Student: The target is a winged helix-turn-helix domain-containing protein from Nocardioides: MPDEPRRLKDPRELRAIAHPLRMAILEQLTMHGPLTATELSERLGESPANCSWHLRKLAEHNFVEEAESTGGRRRPWQVSSIGMGWNQEDDADAETLMAGHALTRMWLERWVDRFLTAEQAVADKPEWRRAATLSQSATWLTADELAEMNAEMSAVMMRHLDRLEDPSKRPEGAQLCELVGWGAPVDPSIAGESR

The starting binder is a nanobody, numbered sequentially along its chain: DVQLVESGGGLVQPGGSLRLSCAASGDISSFFRMGWYRQAPGKQRELVATILDNGGTAYADSVKGRFTISRDNAKNTVYLQMNSLRPEDTAVYYCNAISMYLFLPAKSYWGQGTLVTVSS

Predicted starting complex, target first:
Amino acid sequence: MPDEPRRLKDPRELRAIAHPLRMAILEQLTMHGPLTATELSERLGESPANCSWHLRKLAEHNFVEEAESTGGRRRPWQVSSIGMGWNQEDDADAETLMAGHALTRMWLERWVDRFLTAEQAVADKPEWRRAATLSQSATWLTADELAEMNAEMSAVMMRHLDRLEDPSKRPEGAQLCELVGWGAPVDPSIAGESR
Amino acid sequence: DVQLVESGGGLVQPGGSLRLSCAASGDISSFFRMGWYRQAPGKQRELVATILDNGGTAYADSVKGRFTISRDNAKNTVYLQMNSLRPEDTAVYYCNAISMYLFLPAKSYWGQGTLVTVSS
Repeated sequence: MPDEPRRLKDPRELRAIAHPLRMAILEQLTMHGPLTATELSERLGESPANCSWHLRKLAEHNFVEEAESTGGRRRPWQVSSIGMGWNQEDDADAETLMAGHALTRMWLERWVDRFLTAEQAVADKPEWRRAATLSQSATWLTADELAEMNAEMSAVMMRHLDRLEDPSKRPEGAQLCELVGWGAPVDPSIAGESR
Repeated sequence: DVQLVESGGGLVQPGGSLRLSCAASGDISSFFRMGWYRQAPGKQRELVATILDNGGTAYADSVKGRFTISRDNAKNTVYLQMNSLRPEDTAVYYCNAISMYLFLPAKSYWGQGTLVTVSS
């Protein structure tokens, strides 16, 4: 059983993930797994046959595997590795870079869609509406300064990661919250400068 | 299973230096974030230093300028160079790694800890 992190180097593997239902299946299994295809179909609003087909596509690339049954007839599915990443800058060829960028775009679009949905869901809940925020900042930084600020932001966002893994650490009244952020150099034209 | 093994702790006098090592049982370039935490007796565990997969680092204010985190992907090892040690740096130091699963929250892994004692 692979208990080690996995590094994706093959554009075919990246493309196997880049599908809305397969991404949703991976999210459910990571957060709530193991789950049967039927349980996935109920959570995702899809047919069990369609979920099974996509699970098998993910299994062809070892992203998911069947888990041991806990006494029931149907074997549940689980993710096959404890983590995944890909190298976006080193010796990647153009095909791999394009596949990685497409995957990144799909994830960003999912996060934006969830934020917009949450904005509507908290409209009548003042305490949560006041806690939720959307913000943006721009300034001049060196590459080293940007890297340091991104690392500090990451540390803040992951402060309570243990609560995802251990429900006994969740205080009363806690709800699942998603924090997303990035910092990147941008075209100086947004500040009204030439070039 | 991912295993993190710390080494390099010990007894050192104030002003001294130690280098902690954290050896991982896998390819550390696949971890989104690795870092060092410490826990002094009677206190909560606190972040000391962190390094992201892109090389970005961050430090607690109390150690900035004295401690340096680095990594060697070929050796699957993360280091904490601790200079100008003070008695308040006395703690058990823990290595931590966070794997990233396709931008999803992923598992957090901890070593068993290594004791650093700073006293005359």

What is the site like?

Tutor: It spans the target's N-terminal loop, the stretch from V79 to W86, and helices bearing T30, W107 and M158. The starting nanobody has no reliable placement there. All structures and outcomes here are a model's predictions, not laboratory measurements.

Student: What do the binder swaps D27Y in CDR1 and S99A in CDR3 do?

Tutor: Predicted binding is reduced. Neither version settles into a clear pose, so contacts cannot explain why.

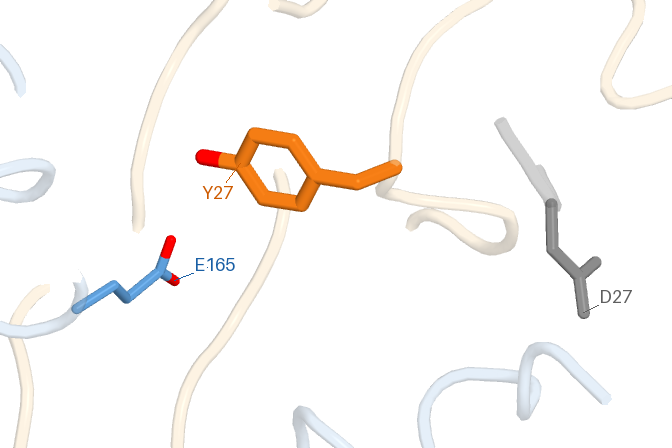
D27Y near target E165, with the old binder laid onto the new pose; old side chains are gray, new ones orange and target residues blue. Throughout, dashed lines are the polar contacts of just the one model drawn; some don't hold up in repeat predictions, and the text doesn't count them.

Student: What about F32Y and R33Q in CDR1?

Tutor: The calculation favors this mutant, making it the current lead. A defined pose appears, with Y32 against target S154 and M158, and Q33 hydrogen-bonded to S154. Neutral polar groups may suit this helix face, though the swaps share the credit.

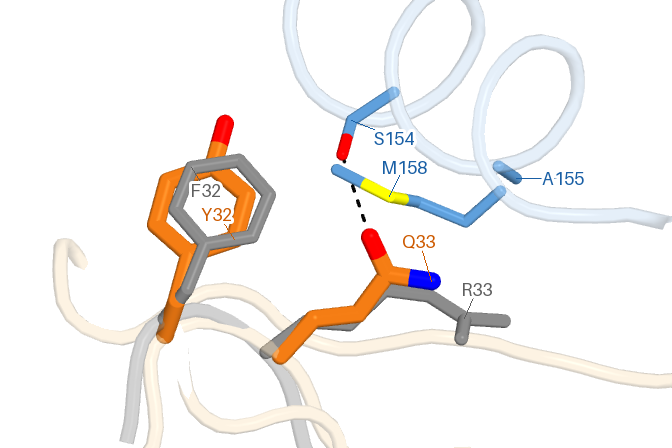
F32Y and R33Q with target S154, A155 and M158.

Student: And G56V with T57Y in CDR2?

Tutor: Predicted binding is greatly reduced. G56 grazes target A147 and A151, and T57 grazes E148 and A151, but the mutant has no dependable pose. Perhaps the loop needs glycine's flexibility or lacks room for the bulk.

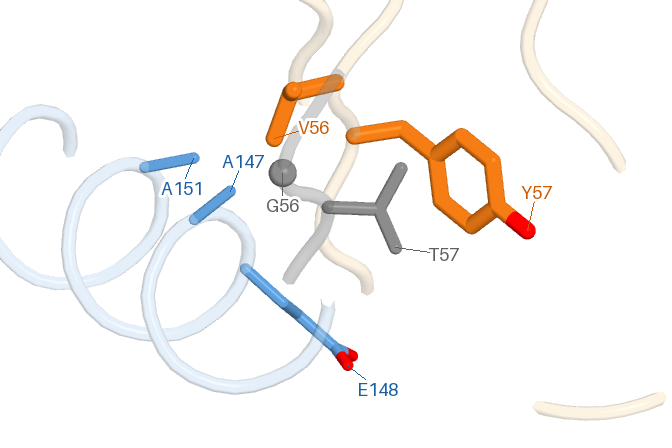
G56V and T57Y with target A147, E148 and A151.

Student: How do S30R and Q33F in CDR1 fare?

Tutor: Predicted binding is essentially unchanged, so the current lead stays. R30 loosens serine's contact with target P5, while F33 trades the S154 hydrogen bond for nonpolar contact with A155 and M158. Gains and losses may cancel.

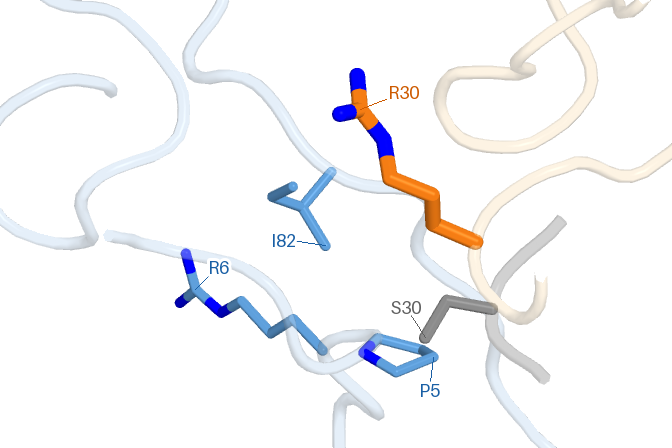
S30R with target P5, R6 and I82.

Student: What comes of T57K in CDR2 and S99M in CDR3?

Tutor: Predicted binding is improved, and both carry forward. Where serine meets target I82, the longer M99 reaches P5 and G83, and binder P105 gains L161. K57, like threonine, only skims its helix, although its charge may complement target E148.

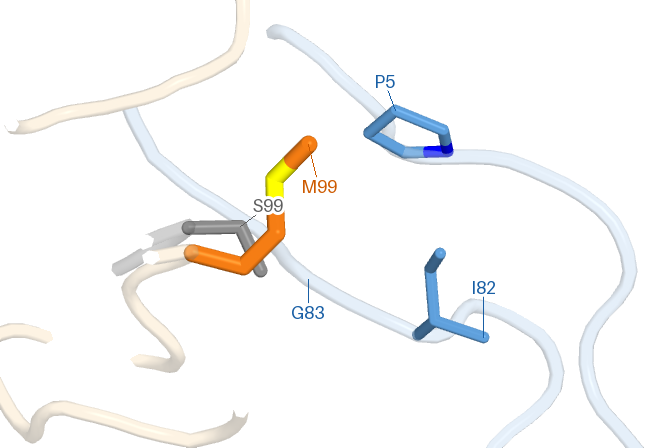
S99M with target P5, I82 and G83.

Student: Then A58V in CDR2 with Y109R in CDR3?

Tutor: The calculation disfavors them. V58 keeps alanine's contacts with target A151 and E152, and R109 exchanges a faint touch on I82 for a salt bridge to E165. These contacts do not explain the decline.

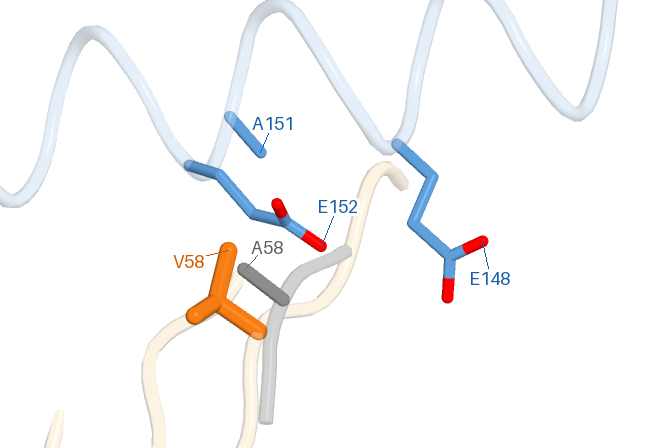
A58V with target E148, A151 and E152.

Student: What happens with M100W and S108K in CDR3?

Tutor: Predicted binding is reduced. The pose shifts, and although W100 still meets target M158, its backbone no longer hydrogen-bonds to that of M84. K108 keeps L161 but loses the backbone hydrogen bond to E165. Larger side chains may push the loop out of alignment.

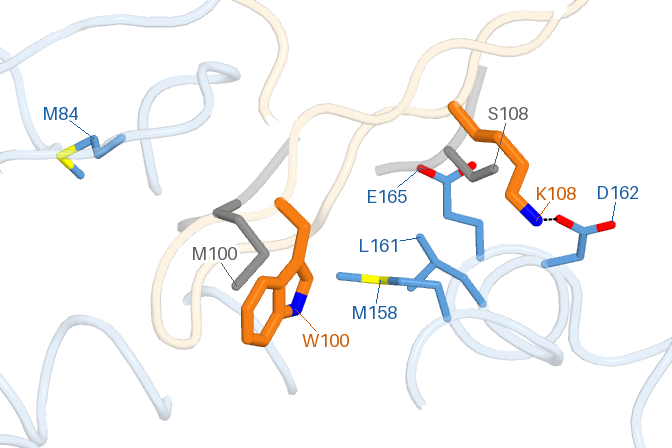
M100W and S108K with target M84, M158, L161, D162 and E165.

Student: Suppose M100W comes with A58I instead?

Tutor: That is strongly disfavored by the calculation. A58 normally rests on target A151 and E152, and M100 bridges M84 and M158, but now the placement becomes uncertain. Every enlargement tried at these positions accompanies a decline, suggesting limited room.

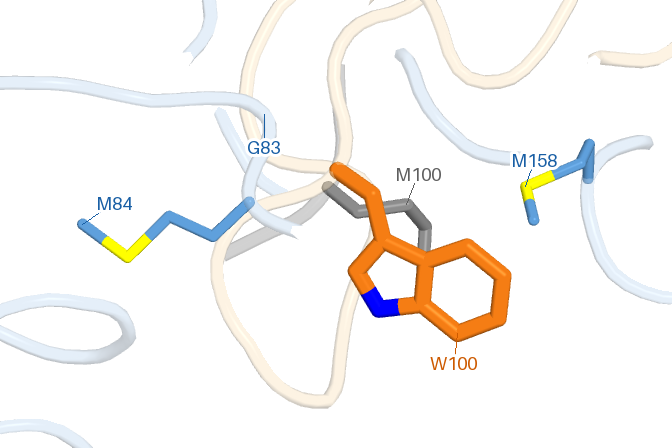
M100W with target G83, M84 and M158.

Student: How about Y32R in CDR1 and D53N in CDR2?

Tutor: Predicted binding is reduced. Y32 hydrogen-bonds to target S154 and covers M158, whereas R32 merely brushes S154. Residue 53 has no steady partner either way. The pose moves and M100 loses its backbone bond to M84, possibly because arginine replaces the ring's support poorly.

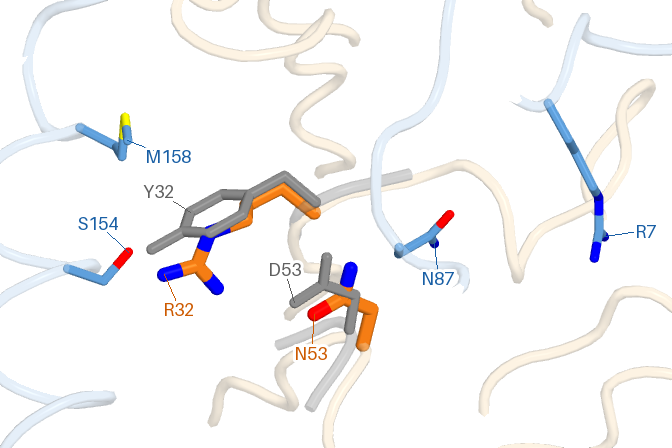
Y32R and D53N with target R7, N87, S154 and M158.

Student: And S29R in CDR1 with L52E in CDR2?

Tutor: This mutant is disfavored by the calculation. R29 loses the backbone hydrogen bond to target R7. E52 keeps A151 and turns leucine's packing against S154 into a hydrogen bond, but the pose shifts, again breaking the M100 link to M84. That loss may outweigh the new bond.

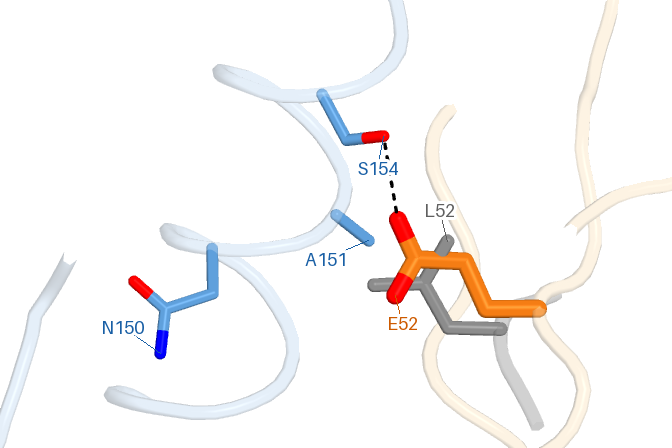
L52E with target N150, A151 and S154.

Student: What do Y101F and A106F do in CDR3?

Tutor: Predicted binding is improved, giving a new current lead. F101 keeps target L26, V79, G83 and M84, exchanging T30 for F63. F106 lies against T30 and V79, where alanine only grazes T30 and I82. Shedding a hydroxyl and adding a ring plausibly suit this largely nonpolar patch.

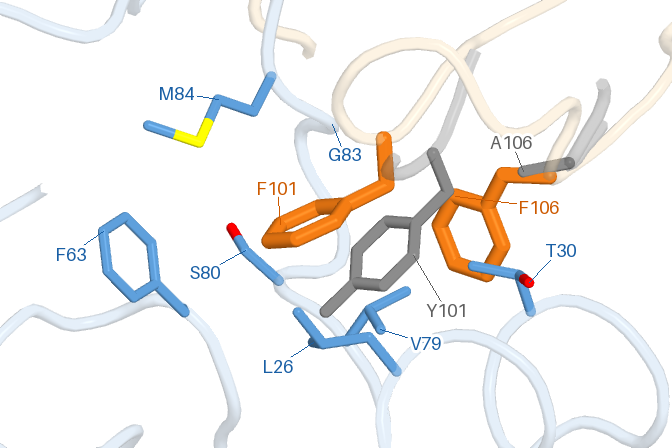
Y101F and A106F with target L26, T30, F63, V79, S80, G83 and M84.

Student: What if S30R is paired with the reversion K57T?

Tutor: Predicted binding stays about level, and neither is kept. R30 retains target P5 and adds I82, a salt bridge to D3 and a hydrogen bond to the S81 backbone. T57 is peripheral, as lysine is. The extra contacts bring no net benefit, unless losing lysine masks one.

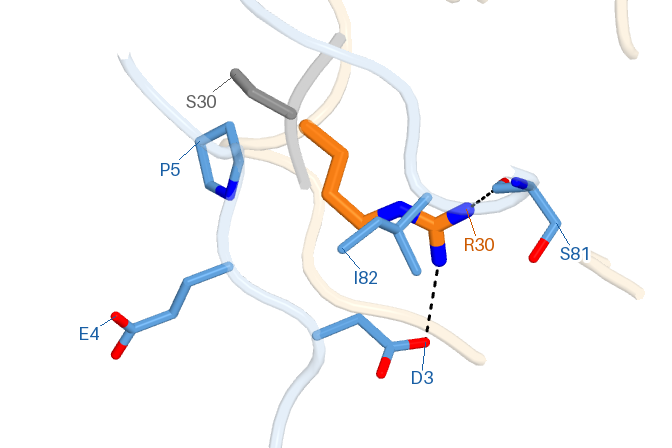
S30R with target D3, E4, P5, S81 and I82.

Student: How does Y32M in CDR1 with I98W in CDR3 turn out?

Tutor: Predicted binding is reduced. M32 loses tyrosine's contact with target M158. W98 keeps M158 and L161 and reaches E165, but binder F101, L102 and L104 lose F63, L8 and L26 respectively. The large ring may disturb the seating of CDR3.

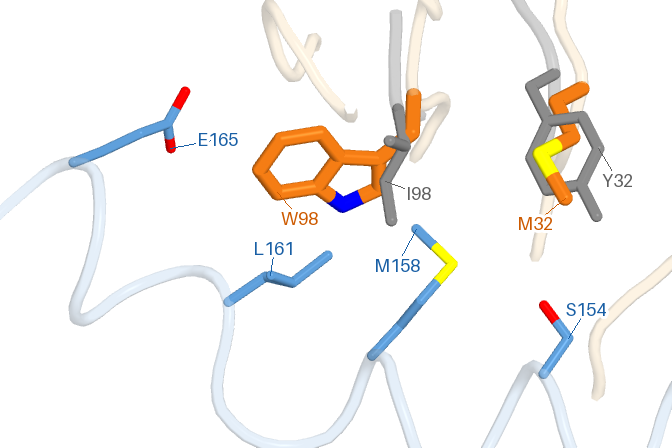
I98W and Y32M with target S154, M158, L161 and E165.

Student: And S29L in CDR1 with I98Y?

Tutor: The calculation disfavors that pair. In the current lead, S29 hydrogen-bonds to the backbones of target R6 and I82 and nestles against I82 and G83. L29 has only a backbone bond to R7. Y98 keeps isoleucine's partners, so losing the small polar serine is a plausible cause.

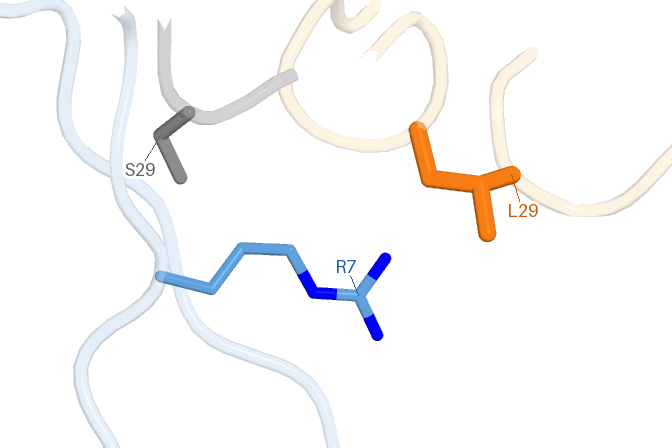
S29L near target R7, with the old binder laid onto the new pose.

Student: What about Y32I with I98F?

Tutor: Predicted binding is reduced. I32 still meets target M158, and F98 still meets M158 and L161, though F101 loses G83. The contacts explain little, but every aromatic tried at 98 accompanies a decline.

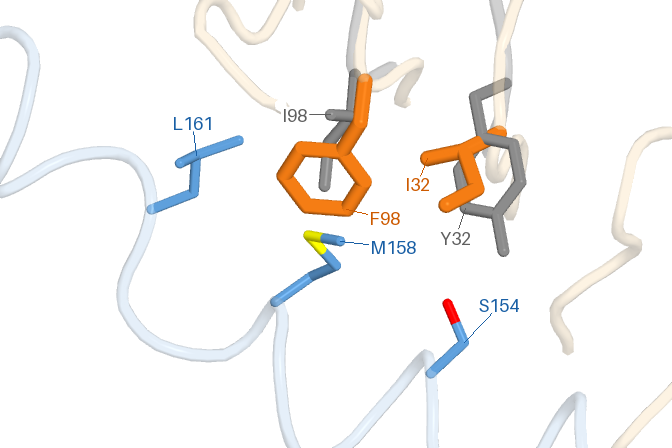
I98F and Y32I with target S154, M158 and L161.

Student: What results from D53E in CDR2 and L104Y in CDR3?

Tutor: Predicted binding is improved, and this becomes the current lead. Aspartate has no steady partner, but the longer E53 forms a salt bridge with target R7, which binder S30 and F31 also engage. Y104 gives up leucine's L26 contact, keeps E27, T30 and W107, adds M31 and W111, and hydrogen-bonds to E27 and W111. A ring with a polar tip seems suited to this mixed surface.

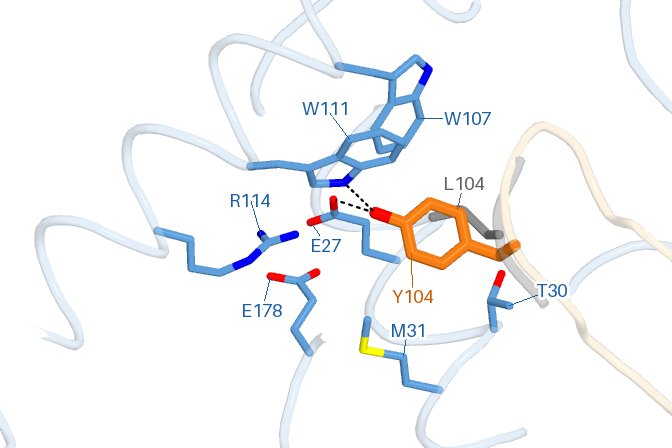
L104Y with target E27, T30, M31, W107, W111, R114 and E178.

Student: And E53L with Y104W?

Tutor: Predicted binding is sharply reduced. L53 cannot form the R7 salt bridge and just brushes target N87. W104 keeps most of the packing but loses W111 and the hydrogen bonding, while binder D27 and F31 lose contacts with the N-terminal loop. Polar partnerships probably matter here, though the swaps cannot be separated.

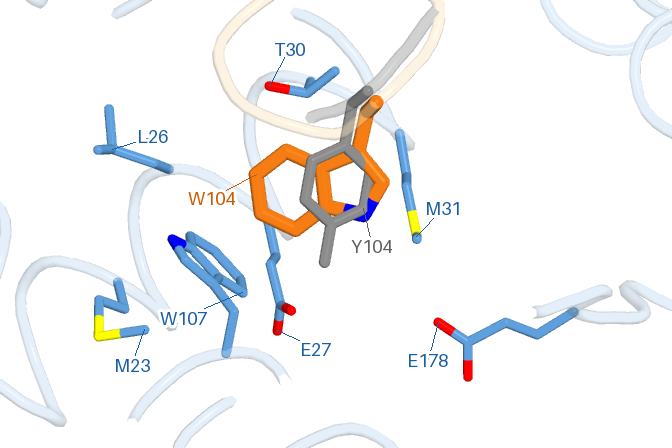
Y104W with target M23, L26, E27, T30, M31, W107 and E178.

Student: Which design is best overall?

Tutor: The one carrying F32Y, R33Q, D53E, T57K, S99M, Y101F, L104Y and A106F. Its predicted binding is greatly improved over the start, and its modelled interface is confident.

Its sequence is: DVQLVESGGGLVQPGGSLRLSCAASGDISSFYQMGWYRQAPGKQRELVATILENGGKAYADSVKGRFTISRDNAKNTVYLQMNSLRPEDTAVYYCNAIMMFLFYPFKSYWGQGTLVTVSS

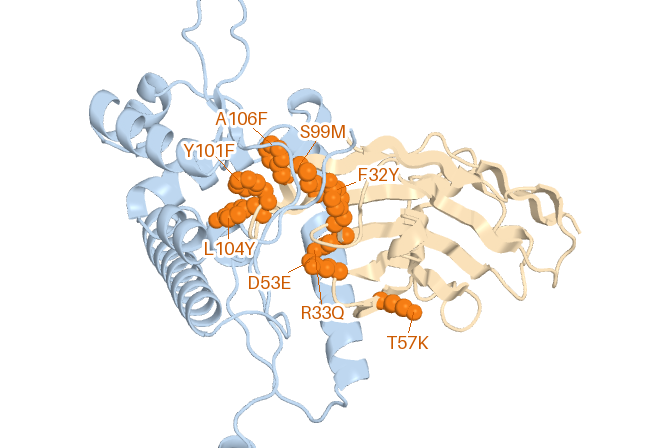
The whole final complex, with the target pale blue, the binder pale orange and side chains that differ from the start as orange spheres.

Student: So what does this target want from a binder?

Tutor: The predictions favor a largely hydrophobic CDR3. Binder I98, M100 and P105 cover the target's M158 and L161 patch, and M99 lies along S81 to G83. F101 and F106 sit around V79, L102 and F103 meet W86 and W107, and the backbones of M100 and L102 hydrogen-bond to M84.

Around that core, they favor well-placed polar groups: binder Y104 for target E27 and W111, E53 for R7, Q33 for S154 and S108 for E165. Tyrosine at 32 is also preferred, although it has no clear contact in the final pose.

They argue against enlarging binder G56, A58 or M100, placing aromatics at 98, replacing S29 with something bulky, or giving up the polar groups of E53 and Y104. Since all swaps come in pairs, these single-position preferences remain inferences.